Target, small archaeal modifier protein 2 from Halobacteria: MNVVVEVAGEDAREVTLPADATYDDLLEAVDRSKHEATALVDGQPVPADAPVDADAVTVLQLVKGG

Starting design, an 81-residue minibinder: SAAMRDFLRRGLDFIADNFDEALESGSLERAERAVEDAKVNIRKLLKVAEEAGETELARKFEREAQRMIDELEEAVRRMQQ

The site spans the target's strand residues Thr38, Leu40 and Leu60, nearby loops including Pro45, and the tail from Leu62 to Gly66. The binder meets it with helices 1 and 2.

All structures and binding changes here are computed predictions, not experimental observations. Each variant is built on and compared with the reference, the best design so far. Residues belong to the binder unless marked as the target's.

## Variant 1

Gain, loss or no change from F14N+N41E+K44S?

Result: A large predicted loss. In the reference, Phe14 on helix 1 covers target Glu36 and Leu62 through Lys64, while Asn41 and Lys44 on helix 2 hydrogen-bond to the target backbone at Val63 and Gln61, respectively. The variant has no reliable bound arrangement, so the damage cannot be traced to particular contacts.

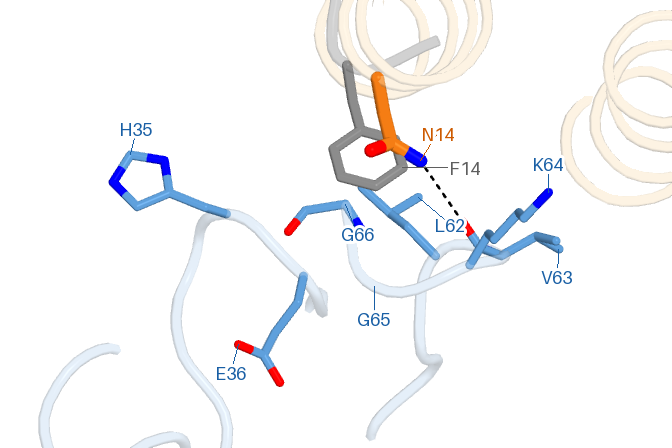
F14N near target Glu36 and Leu62 through Gly66, with the old side chain gray, the new one orange and target residues blue. Each close-up shows one of several predicted models, with close polar atoms joined by dashes; the discussion ignores those that don't recur across predictions.

## Variant 2

If we introduce F14L+E56R, should we expect the binder to improve?

Result: No, expect a decline. Of the aromatic ring's contacts, Leu14 keeps only target Leu62. Position 56, on helix 3, has no lasting contact either way. Reduced coverage of the tail may be responsible, though neither mutation is tested alone.

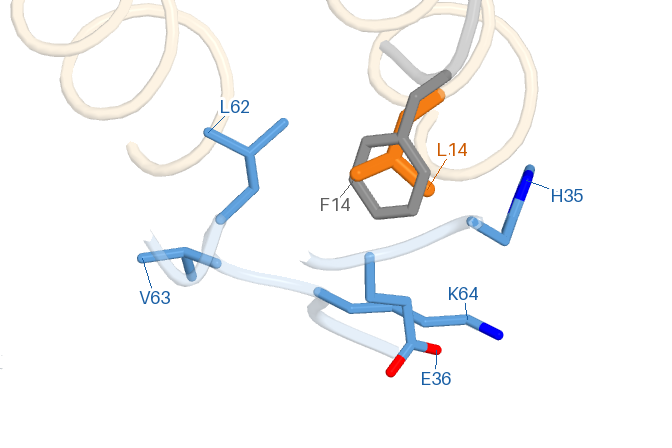
F14L beside target Glu36, Leu62, Val63 and Lys64.

## Variant 3

Is G11P+E21G better, worse or a tie?

Result: Worse, by prediction. Pro11 gains fuller contact with target Leu62, but binder Leu45 loses its own. Position 21 has no steady partner before or after. Proline and glycine both tend to destabilize helices, so helix 1 may suffer.

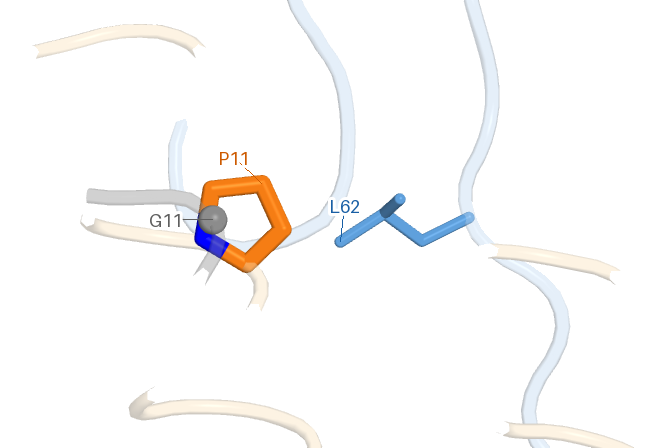
G11P beside target Leu62.

## Variant 4

What is the expected binding outcome of N18D+R33Q?

Result: Likely improved relative to the reference. Asn18 on helix 1 and Arg33 on helix 2 only graze the tail, whereas Asp18 rests against target Lys64 and Gln33 against target Gly65. Adding negative charge and removing positive charge plausibly suits that lysine. Both mutations carry forward.

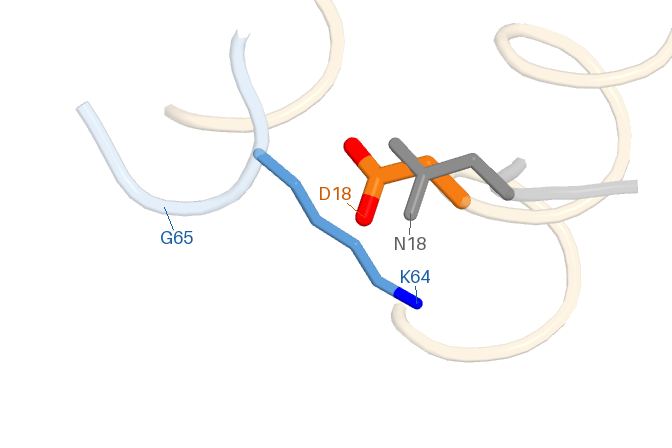
N18D beside target Lys64 and Gly65.

## Variant 5

What is R10I+F14Q+A52G likely to do to binding?

Result: Greatly diminish it, in the prediction. Ile10 cannot make the hydrogen bond from Arg10 to the backbone of target Lys34, and polar Gln14 retains only target Leu62. A new bond from the Gly52 backbone to target Gln44 apparently fails to compensate.

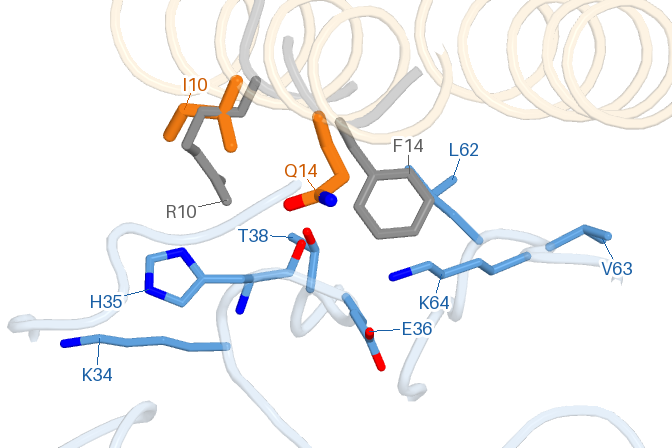
F14Q and R10I with target Lys34, Glu36, Thr38 and Leu62.

## Variant 6

Gain, loss or no change from V48I?

Result: A predicted loss. Val48 on helix 2 sits against target Leu40, and isoleucine reaches target Leu60 as well. The added contact does not explain the decline; perhaps the bulkier side chain fits the strands less comfortably.

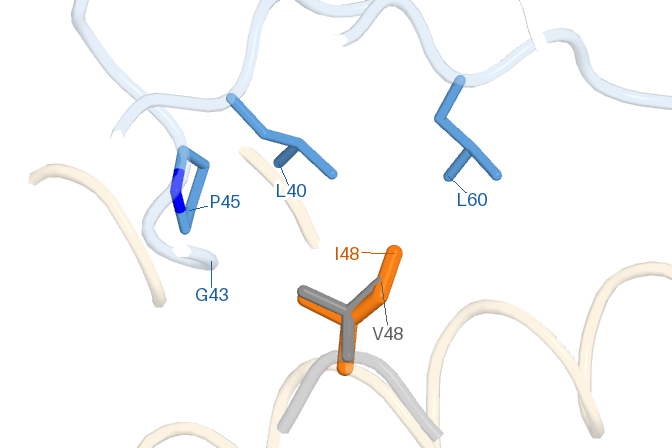
V48I beside target Leu40 and Leu60.

## Variant 7

If we introduce F7M, should we expect the binder to improve?

Result: Yes, improvement expected. Met7 on helix 1 keeps target Thr38 and Pro45 but gives up target Leu60, which binder Val48 now reaches. Binder Ala3 also settles against target Pro45 and Val46. Replacing a rigid ring with a flexible chain may let the neighbors seat better. F7M carries forward.

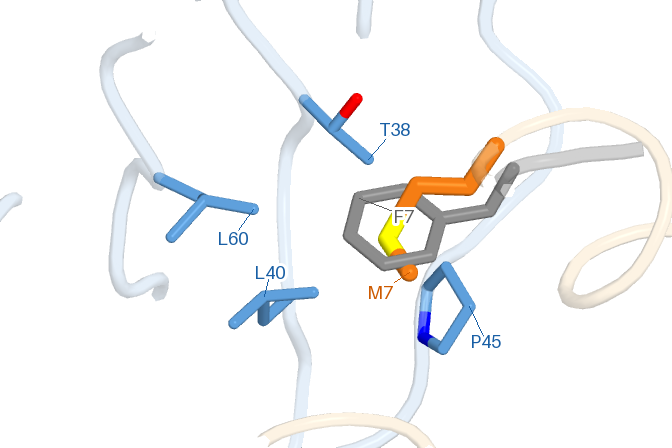
F7M among target Thr38, Leu40, Pro45 and Leu60.

## Variant 8

Is D13N+F14L+D37L better, worse or a tie?

Result: Better, by prediction. Leu14 retains target Glu36, Leu62 and Lys64 but releases His35 and Val63. On helix 2, Leu37 lies against target Val63 and Lys64, giving up aspartate's hydrogen bonds to the terminal glycines. Binder Asp18 and Arg30 now bond to the backbone of target Gly65, while Asn41 loses its packing against target Val63. Position 13 stays off the interface.

F14L also appears in the unsuccessful variant 2, so its effect may depend on its neighbors, or its companions may outweigh it. All three mutations carry forward.

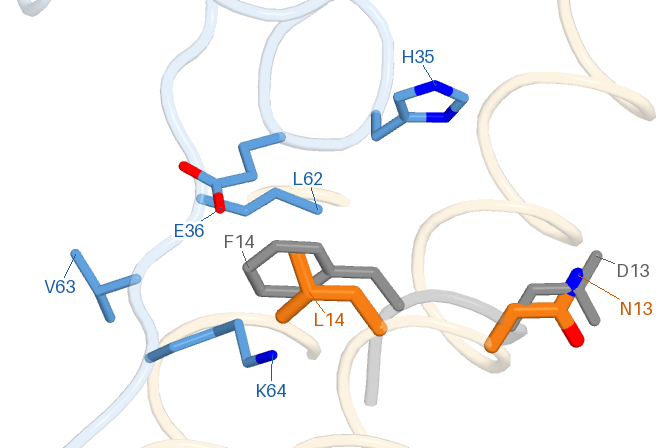
F14L and D13N with target Glu36 and Leu62 through Lys64.

## Variant 9

What is the expected binding outcome of R30N+L37V+A52L?

Result: Likely much impaired relative to the reference. On helix 2, the shorter Asn30 loses arginine's backbone bond to target Gly65, and Val37 trades target Lys64 for Gly65. Leu52 gains the target's Gly43 and Gln44, but binder Gln33 loses its bond to target Gly66 and Val48 leaves target Leu40. A looser hold on the tail probably contributes.

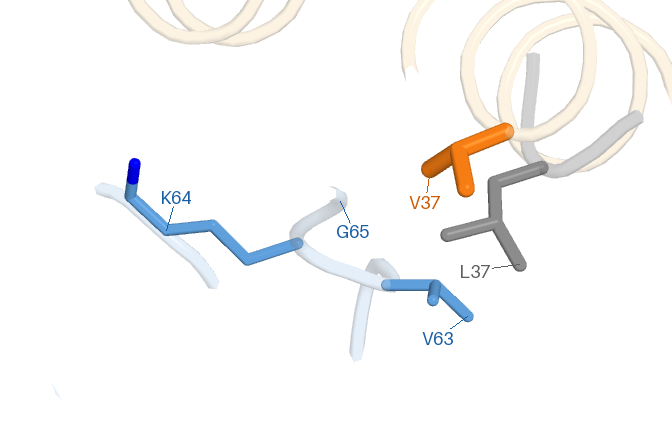
L37V beside target Val63, Lys64 and Gly65.

## Variant 10

What is A52V likely to do to binding?

Result: Likely nothing, according to the prediction. Ala52 on helix 2 merely brushes the target loop, while valine leans on target Gln44, and binder Lys44 gains target Leu62. These additions seem to count for little, and the reference stays.

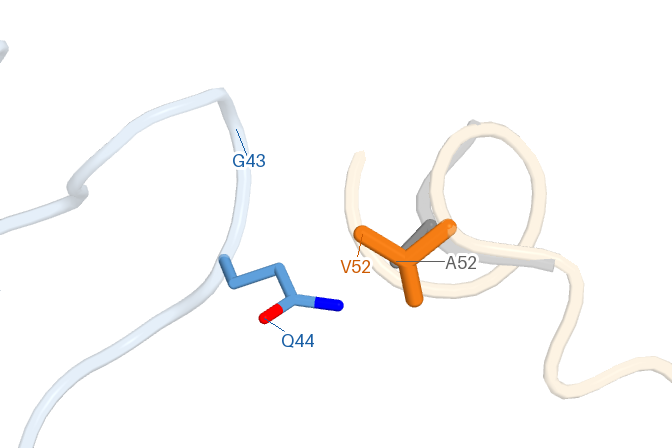
A52V beside target Gly43 and Gln44.

## Variant 11

Gain, loss or no change from K44M?

Result: No meaningful change predicted. Methionine keeps target Leu60 and adds Leu62, but forfeits the bond to the backbone of target Gln61. Hydrophobic contact may roughly repay the lost hydrogen bond. Lys44 stays.

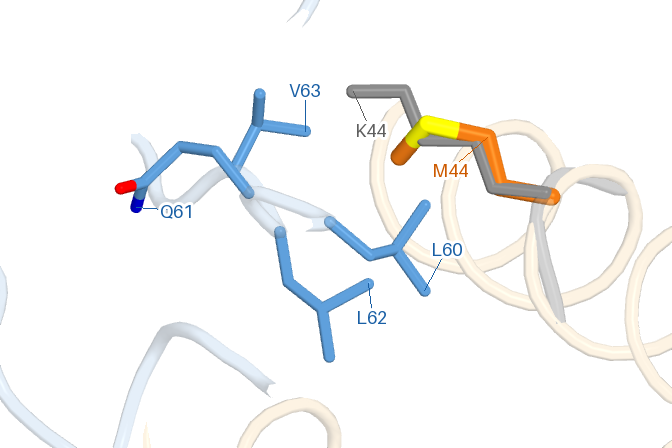
K44M beside target Leu60, Gln61 and Leu62.

## Variant 12

If we introduce R30K+L37K, should we expect the binder to improve?

Result: No, expect a steep decline. Lys30 keeps arginine's charge but loses its hold on target Gly65 and Gly66. Lys37 retains only target Val63, possibly repelled by target Lys64. The bond from Gln33 to target Gly66 also disappears.

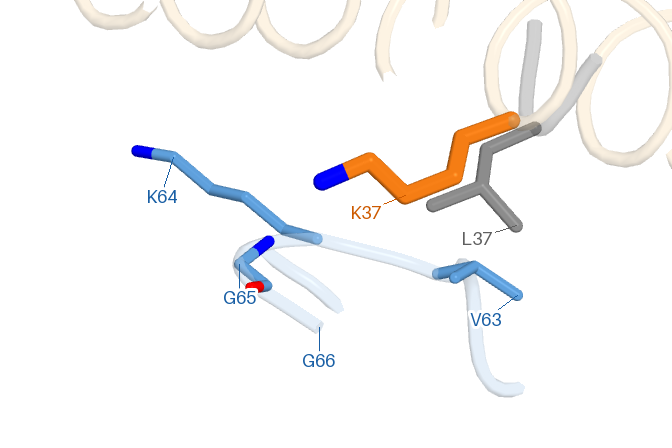
L37K beside target Val63 through Gly66.

## Variant 13

Is F19L+S27D+K44R better, worse or a tie?

Result: Worse, by prediction. Arg44 preserves the backbone bond to target Gln61 but loses target Leu60. Position 19 on helix 1 and position 27 in a loop have no steady target partners, though they could affect the binder's fold.

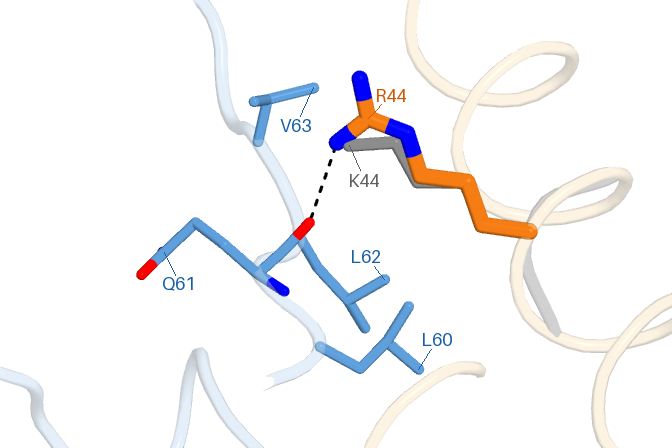
K44R beside target Leu60, Gln61 and Leu62.

## Variant 14

What is the expected binding outcome of D18H+V48A?

Result: Likely severely impaired relative to the reference. His18 stays against target Lys64 but bonds to target Glu36 instead of Gly65. Ala48 loses target Leu40 and scarcely reaches Leu60, probably leaving a gap. Despite some new contacts elsewhere, Ala3 loses target Val46 and Pro47, and Arg10 its bond to target Lys34.

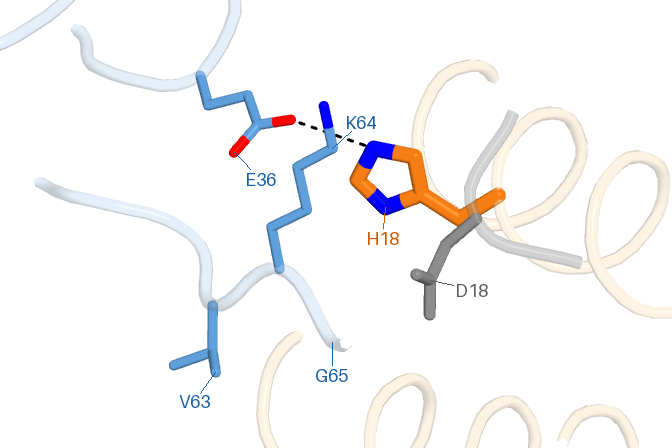
D18H with target Glu36, Lys64 and Gly65.

## Variant 15

What is D18L+E21V+N41L likely to do to binding?

Result: Sharply diminish it, in the prediction. In the reference, Asp18 and Asn41 bond to the target backbone at Gly65 and Val63, and Glu21 forms a salt bridge with target Lys64. Hydrophobic side chains can do none of this, which may be why no dependable complex emerges.

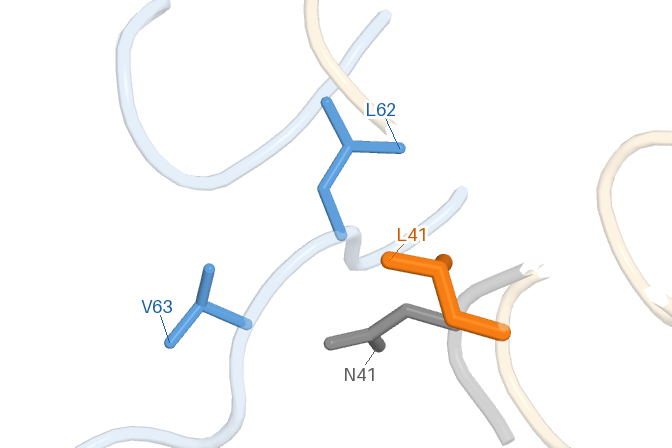
N41L beside target Leu62 and Val63.

## Variant 16

Gain, loss or no change from D18E+L45Q?

Result: A large predicted loss. Glu18 gains a salt bridge to target Lys64, but Glu21 loses its own, and Arg30 lets go of target Gly65. On helix 2, Gln45 still meets target Leu62, now setting a polar group by a hydrophobic one. Either mutation could be costly.

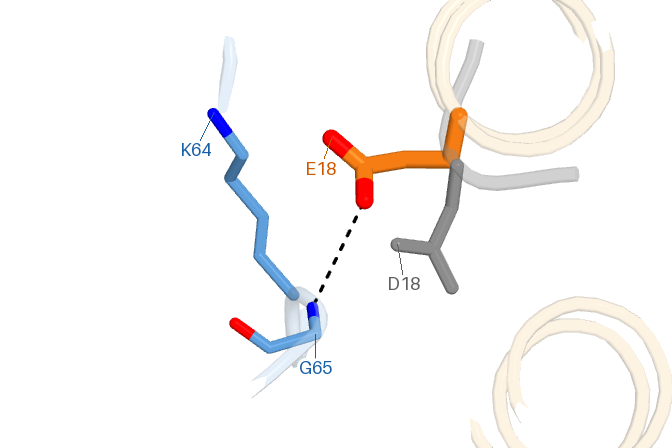
D18E beside target Lys64 and Gly65.

## The final design

Variant 8 is the best overall. It carries F7M+D13N+F14L+N18D+R33Q+D37L and is predicted to bind far better than the start, with a confidently modelled interface.

Final sequence: SAAMRDMLRRGLNLIADDFDEALESGSLERAEQAVELAKVNIRKLLKVAEEAGETELARKFEREAQRMIDELEEAVRRMQQ

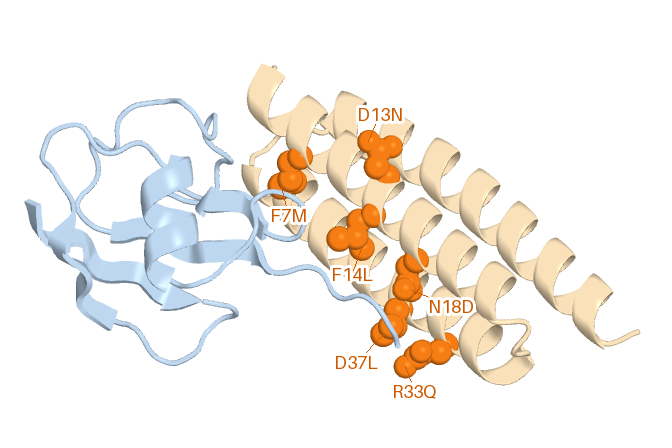
The final complex, target pale blue and binder pale orange, with side chains that differ from the start as orange spheres.

## What this target wants

Over the target's strands, Pro45 and Leu62, the predictions favor well-fitted hydrophobic side chains: Ala3, Met4, flexible Met7, Leu45 and Val48, where even isoleucine does worse. Position 44 accepts lysine or methionine, both of which reach target Leu60.

Along the tail, they favor Leu14 and Leu37 together, surrounded by polar partners. Arg30, Gln33 and Asn41 bond to the tail's backbone, acidic Asp18 and Glu21 attend target Lys64, and Arg10 bonds nearby to target Lys34 and Thr38.

They disfavor polar replacements at 14 and 45, lysine at 30 and 37, helix breakers in helix 1, and hydrophobic replacements for the tail's polar partners, though these warnings all come from combined mutations. Extra bulk at 52 brings no predicted benefit.